Q: An arginine sits beside a proline on the helical face of this target, a ChlI/MoxR AAA lid domain-containing protein from Acidobacteriota.

The target sequence is: MQQGFEARDIDSMGLTTLPPDLLAQAQAEVKSVKVEPALFQYIVQIARRTRDWPSLSLGASPRAAISLMVIVRAMAAMDARDYIIPDDVKTAALPVLRHRVVLKPEADLEGLTSDLIISDILKAVEVPK

The starting binder, a nanobody, is: DVQLVESGGGLVQPGGSLRLSCAASGDISDFDEEGWYRQAPGKQRELVATIILGVITEYADSVKGRFTISRDNAKNTVYLQMNSLRPEDTAVYYCNAKDVDILGIPYDYWGQGTLVTVSS

Backbone model:
Amino acid sequence: MQQGFEARDIDSMGLTTLPPDLLAQAQAEVKSVKVEPALFQYIVQIARRTRDWPSLSLGASPRAAISLMVIVRAMAAMDARDYIIPDDVKTAALPVLRHRVVLKPEADLEGLTSDLIISDILKAVEVPK
Amino acid sequence: DVQLVESGGGLVQPGGSLRLSCAASGDISDFDEEGWYRQAPGKQRELVATIILGVITEYADSVKGRFTISRDNAKNTVYLQMNSLRPEDTAVYYCNAKDVDILGIPYDYWGQGTLVTVSS
């Protein structure tokens, strides 16, 4: 045996061994998490504000709202809840959006970051009660 | 399994209006995205309008201000209101509904299409 040191086994074996019924059960549990209409609007407004924010040259696509929705439902399910809360959205917004926006050059030079800008957006969008 | 059925197509004069309907056999209120696409003879299918999470709308530049997409969850139906129709809007219009699973894998459902002809 020569140098069989390729590190590919984890990726391929992990993907090929996941049982279909476990995936279906996880999907059903996440889908059952309730999202109040006001929180729906909150998620939508956050994504929309990235598209007209002064410090951003490119905002997140409308599909960022879909990604937020999927992630907040998964977070609620992992916390044994069948509903989302505003803190789920606030927590998910940074990791979901930080790679989906582009700063204007002058904002970047002034030391602004995607995380700082997204945090400002979260403060600006009215949190539902 | 979701089935989508379009209706409301037909022959209309330039400047006229039509309303397309897309009735779903299953509950689409939890779907992520619905849309209307069109395909003119000899052309690629193109996006006309989308509605995301029932509230975020996007339109092709060629139809902005003339077409309006909407979703009625109670009727399980997606609409396309088409005003100020032009001969260039002549195409088969297809309804589409998308859902994304927990792994981010998209699932697409398509209708059979409804013909819109804009002609004198």

How is the binder placed?

A: Its CDR1 lies by that arginine, the target's Arg63, and by Ile66. CDR2 covers the target's Phe40, Val44, Pro62 and Ile66, while CDR3 follows the helix from Leu23 to Lys31. Every structure and effect here is a computed prediction, with no binding measurements behind it. Numbering is sequential along each chain, not an antibody scheme. All substitutions are in the binder, and each mutant is compared with the baseline, the best design up to that point.

Q: What does Val55 to Phe do in CDR2?

A: It is predicted to impair binding. The valine only grazes the target's Val44 and Arg48, and with phenylalanine the binder has no reliable placement. The ring may be too bulky for this spot.

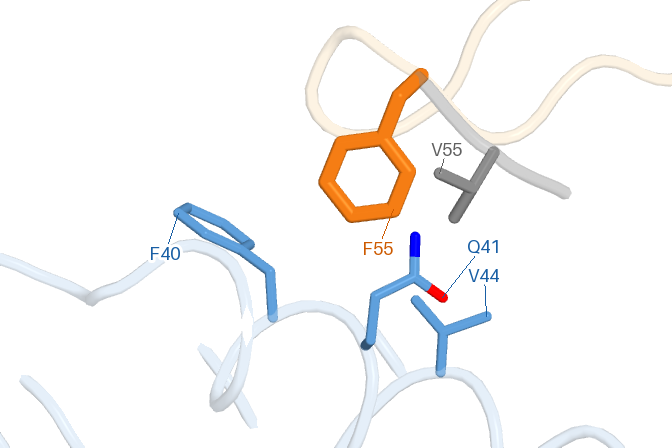
Val55 to Phe near the target's Phe40, Gln41 and Val44, with the old side chain gray, the new one orange and target residues blue. In every panel, a dashed line is a polar contact in that particular model; only those that persist from model to model count as bonds in the text.

Q: And Glu58 to Ile, also in CDR2?

A: This is predicted to impair binding, and the complex becomes uncertain. The glutamate merely brushes the target's Pro62, which explains little, though its charge may suit a surface bearing arginines.

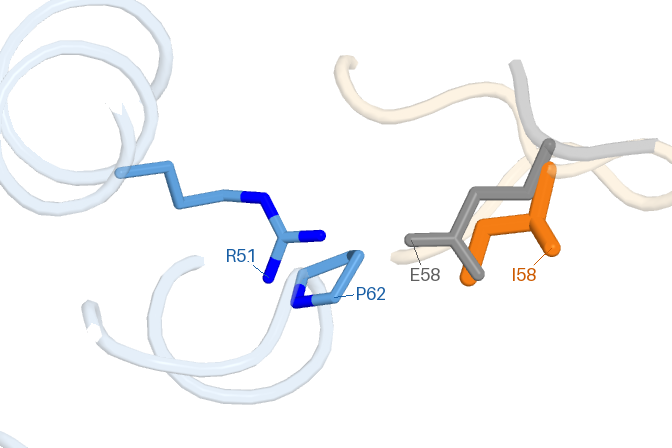
Glu58 to Ile, overlaid on the baseline pose, with the target's Arg51 and Pro62.

Q: How about Glu58 to Trp?

A: The mutant is predicted to impair binding. An aromatic ring can stack against a proline, but no dependable arrangement emerges to replace the light touch on the target's Pro62.

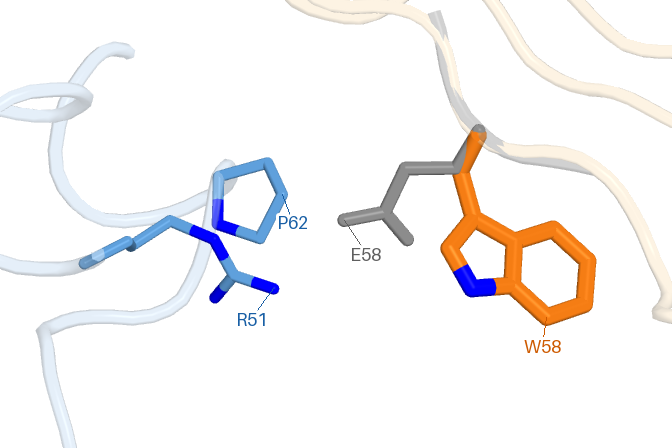
Glu58 to Trp, superimposed on the baseline pose, beside the target's Arg51 and Pro62.

Q: And Glu58 to Ala?

A: Alanine is predicted to impair binding as well, leaving the binder's position unresolved. Since small, branched and large replacements all lose, the missing carboxylate is a likelier cause than crowding at the target's Pro62.

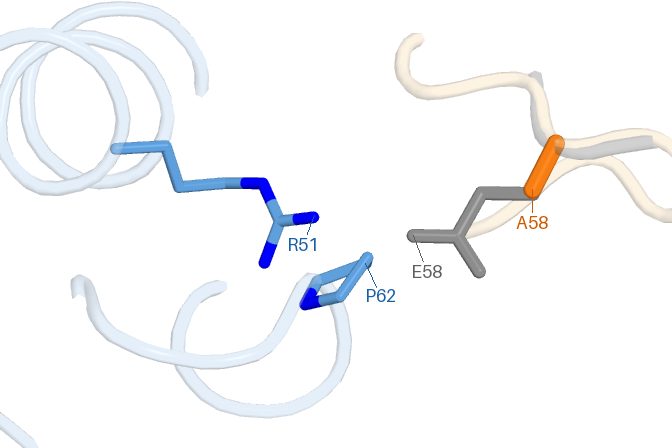
Glu58 to Ala, placed on the baseline pose, near the target's Arg51 and Pro62.

Q: What comes of Ile102 to Arg in CDR3?

A: The substitution is predicted to impair binding. Isoleucine rests against the target's Ala26 and Val30, and its backbone hydrogen-bonds to Gln27. Arginine yields no trustworthy complex, plausibly because it brings a charge to a nonpolar patch near the target's Lys31.

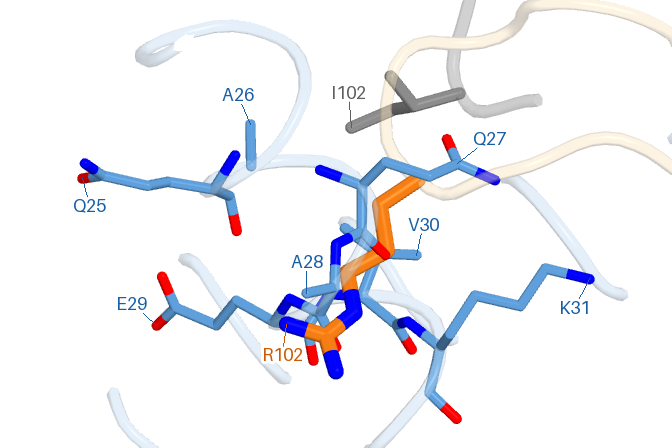
Ile102 to Arg, overlaid on the baseline pose, along the target's helix from Gln25 to Lys31.

Q: What about Ser29 to Thr in CDR1?

A: It is predicted to improve binding, and Thr29 enters the baseline. Neither residue keeps a consistent contact with the target, so the interface offers no explanation. The added methyl group might influence the loop's shape.

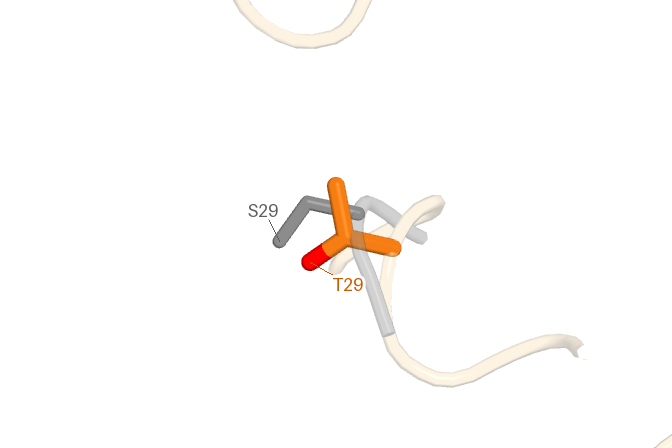
Ser29 to Thr, with no target residue near enough to be drawn.

Q: How does Ile102 to Leu fare?

A: Binding is predicted to stay about the same. In the current baseline, isoleucine touches the target's Leu23, Gln27 and Val30. Leucine exchanges Leu23 for Ala26, while the binder's Ile56 loses contact with the target's Pro62. The patch seems to accept either nonpolar shape, and Ile102 stays.

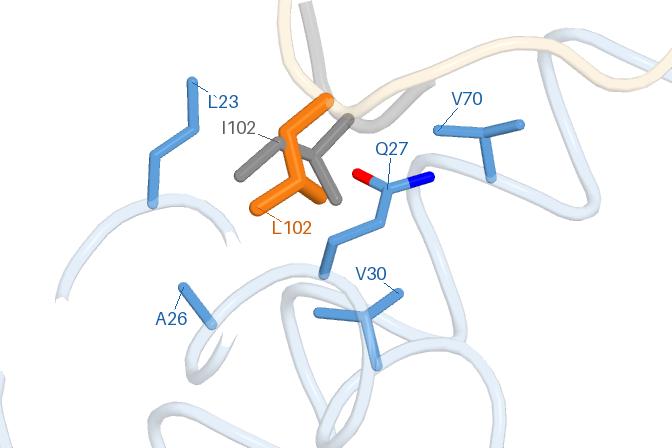
Ile102 to Leu among the target's Leu23, Ala26, Gln27, Val30 and Val70.

Q: And Asp99 to Tyr in CDR3?

A: Tyrosine is predicted to impair binding. The aspartate forms a salt bridge with the target's Lys31, which a neutral ring cannot reproduce, and the mutant has no convincing pose. That charge pair probably helps to position the loop.

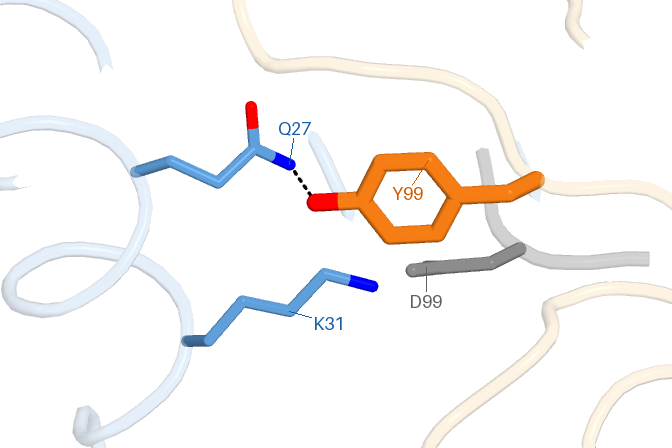
Asp99 to Tyr beside the target's Gln27 and Lys31.

Q: What happens with Asp101 to Asn in the same loop?

A: This is predicted to improve binding greatly, and Asn101 joins Thr29 in the baseline. Both side chains make only glancing contact with the target's Gln27 and Val70, so contacts don't account for the gain. Asparagine keeps the size while dropping the charge, which may help because a carboxylate is costly to shield from water without a positive partner.

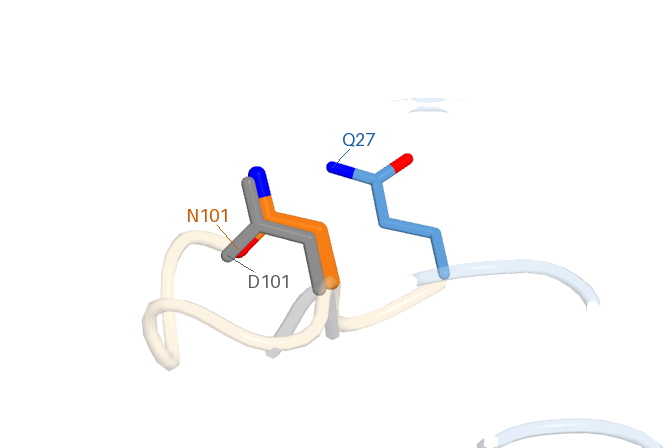
Asp101 to Asn next to the target's Gln27.

Q: What does Leu53 to Asp do in CDR2?

A: It is predicted to impair binding severely. Leucine nestles against the target's Phe40, Ala65 and Ile66, whereas the aspartate mutant cannot be placed with confidence. That hydrophobic cluster offers nothing to pair with a charge, which probably explains the loss.

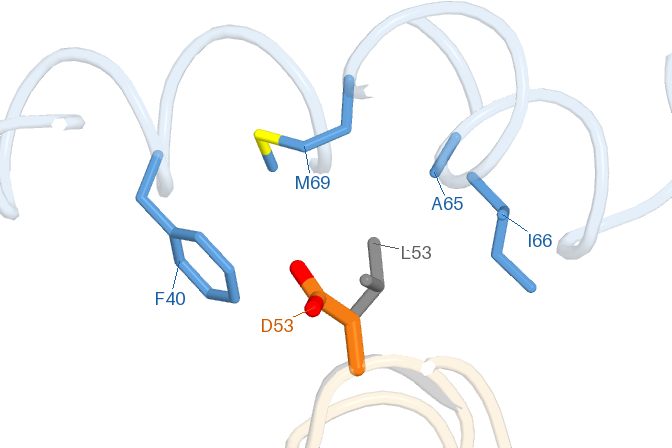
Leu53 to Asp, superimposed on the baseline pose, with the target's Phe40, Ala65, Ile66 and Met69.

Q: And Glu33 to Arg in CDR1?

A: The reversal is predicted to impair binding sharply. Glutamate makes a salt bridge with the target's Arg63, and with arginine the modelled complex becomes unreliable. The inferred cause is the lost charge pair, perhaps compounded by repulsion.

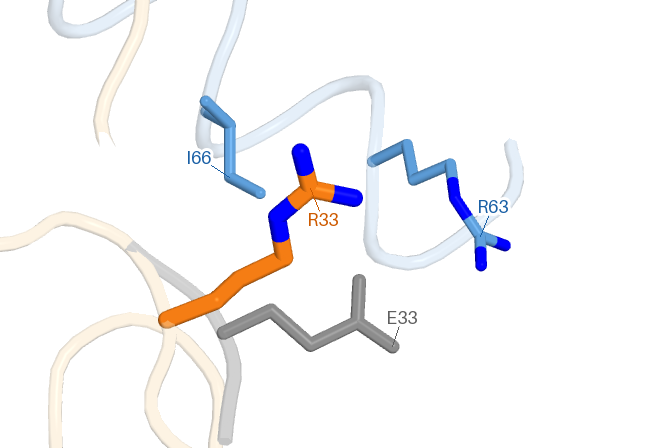
Glu33 to Arg near the target's Arg63 and Ile66.

Q: How about Ile102 to Thr?

A: Threonine is predicted to impair binding heavily. It touches the target's Gln27 and Val30 just as isoleucine does, so the contacts alone don't show why. It is smaller and more polar, however. Taken with the leucine and arginine mutants, this suggests a need for a sizeable nonpolar side chain.

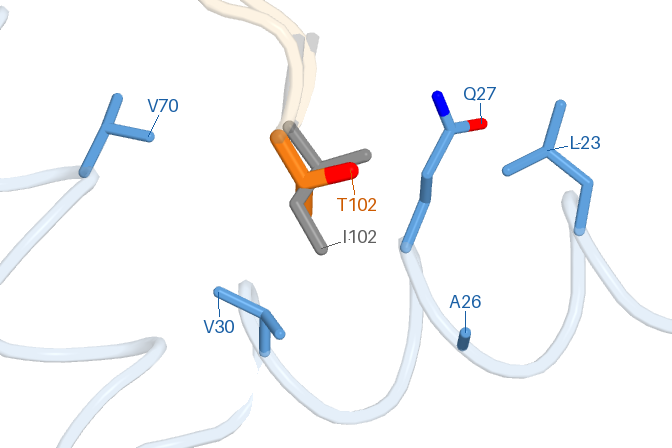
Ile102 to Thr among the target's Leu23, Ala26, Gln27, Val30 and Val70.

Q: What about Glu33 to Tyr?

A: This too is predicted to impair binding by a wide margin. The salt bridge to the target's Arg63 is gone, and no clear pose remains. Tyrosine is neutral, so losing the acid appears costly even without repulsion.

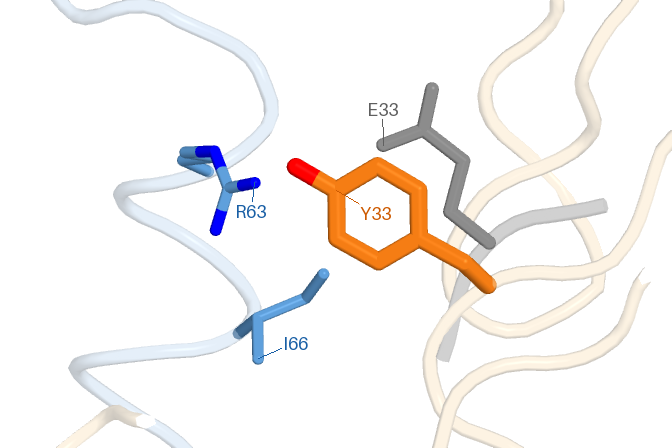
Glu33 to Tyr beside the target's Arg63 and Ile66.

Q: What is the effect of Ile52 to Glu in CDR2?

A: It is predicted to impair binding substantially. Isoleucine lies against the target's Pro62, Arg63 and Ile66, while glutamate leaves the binder's placement in doubt. Despite the neighboring arginine, this position seems to need close nonpolar packing.

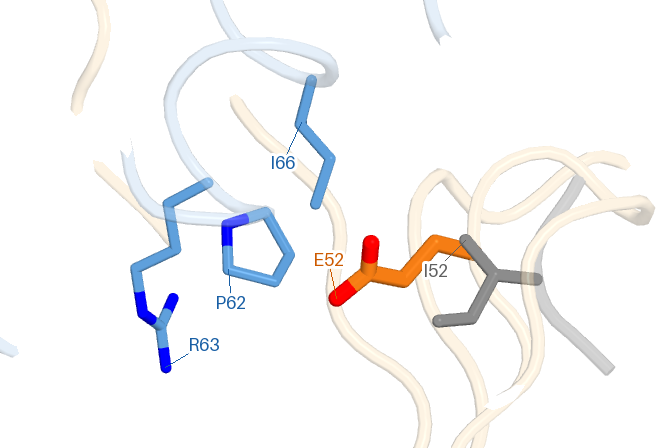
Ile52 to Glu with the target's Pro62, Arg63 and Ile66.

Q: And Ile52 to Trp?

A: Tryptophan is also predicted to impair binding severely, with no credible pose to replace the fit against the target's Pro62, Arg63 and Ile66. Hydrophobicity alone appears insufficient, as the space probably suits a compact side chain.

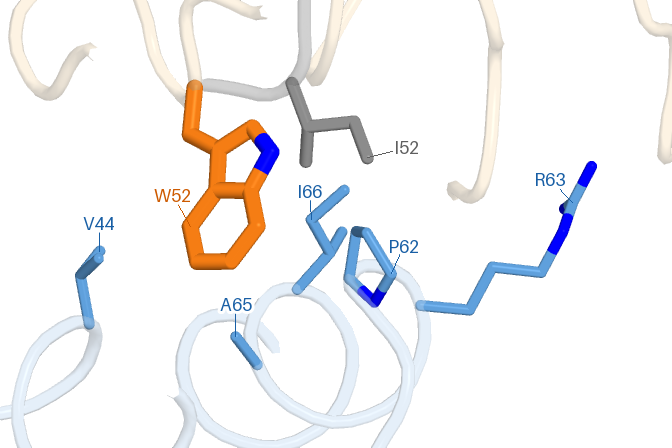
Ile52 to Trp amid the target's Val44, Pro62, Arg63, Ala65 and Ile66.

Q: How does Glu58 to Tyr turn out?

A: The mutant is predicted to impair binding greatly. In this baseline the glutamate both leans on the target's Pro62 and forms a salt bridge with Arg63. Tyrosine keeps the proline contact but loses the bridge, supporting the inference that charge is what every replacement here lacks.

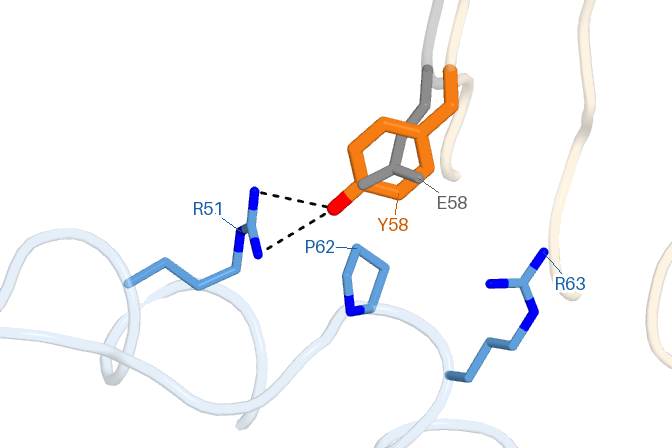
Glu58 to Tyr near the target's Arg51, Pro62 and Arg63.

Q: What about Val100 to Leu in CDR3?

A: It is predicted to impair binding. Both residues contact the target's Ile66. Elsewhere, the binder's Ile102 and Leu103 pick up the target's Ala26 and Leu23, respectively, but its Glu58 slips off the target's Pro62. The longer side chain may shift the binder unfavorably, although these mixed changes don't settle the cause.

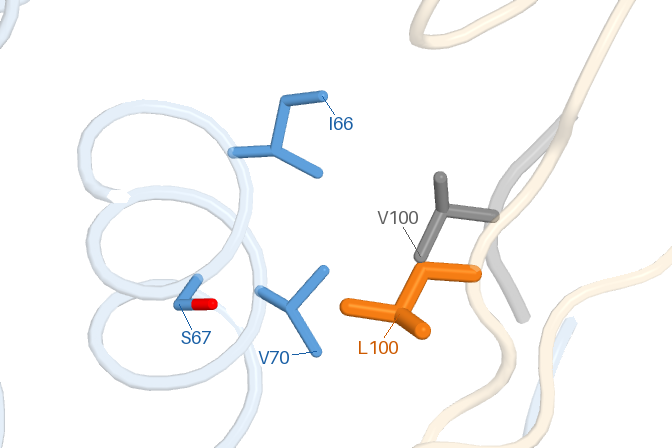
Val100 to Leu beside the target's Ile66, Ser67 and Val70.

Q: And Gly104 to Leu in that loop?

A: Leucine is predicted to improve binding and is kept. Glycine has no lasting contact with the target, whereas leucine reaches its Ser67 and Val70. The binder's Ile102 also gains contact with the target's Ala26. The new side chain probably covers nonpolar surface that was left unused.

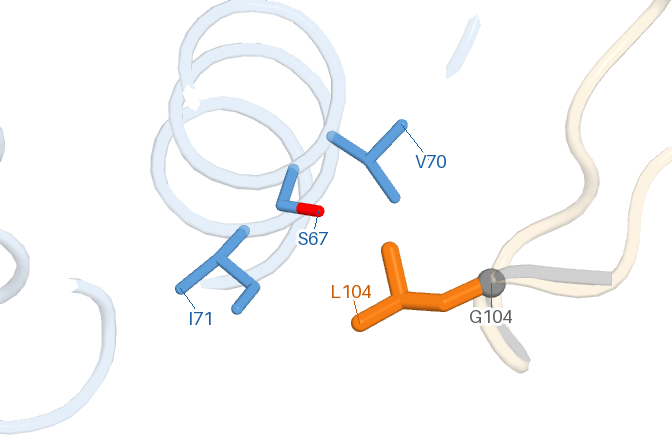
Gly104 to Leu with the target's Ser67, Val70 and Ile71.

Q: Which design comes out best overall?

A: The one combining Ser29 to Thr, Asp101 to Asn and Gly104 to Leu. Together they are predicted to improve binding greatly over the start, and the interface is modelled with confidence.

Its sequence is: DVQLVESGGGLVQPGGSLRLSCAASGDITDFDEEGWYRQAPGKQRELVATIILGVITEYADSVKGRFTISRDNAKNTVYLQMNSLRPEDTAVYYCNAKDVNILLIPYDYWGQGTLVTVSS

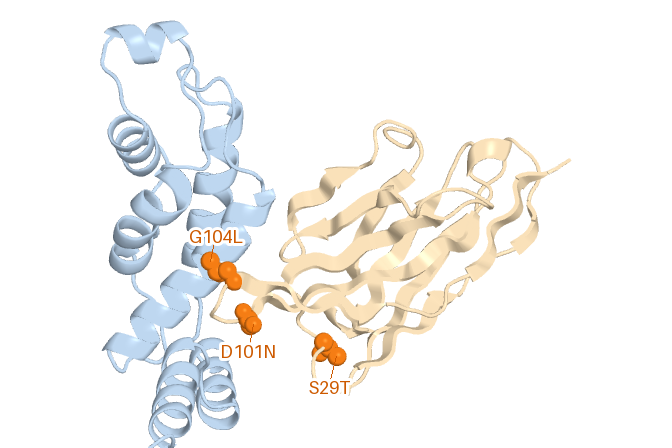
The final complex, with the target pale blue, the binder pale orange and the side chains that differ from the start as orange spheres.

Q: What does this target want from a binder?

A: The predictions favor acids where the target supplies a positive partner: the binder's Glu33 and Glu58 for Arg63, and its Asp99 for Lys31. At binder position 101, beside the target's Gln27, they prefer neutral asparagine to aspartate.

Elsewhere they favor aliphatic side chains of the appropriate size. The binder's Ile52, Leu53 and Val100 surround the target's Ile66, and its Val55 and Ile56 cover the target's Val44. Isoleucine or leucine at binder position 102 suits the target's Ala26 and Val30, and the binder's Leu104 extends the interface to Ser67 and Val70. Threonine is preferred to serine at binder position 29, for unclear reasons.

The predictions argue against giving up the paired acids, putting charge at binder positions 52, 53 or 102, or using a small polar residue at 102. They also discourage large rings at 52 and 55, and even the modest step from valine to leucine at 100.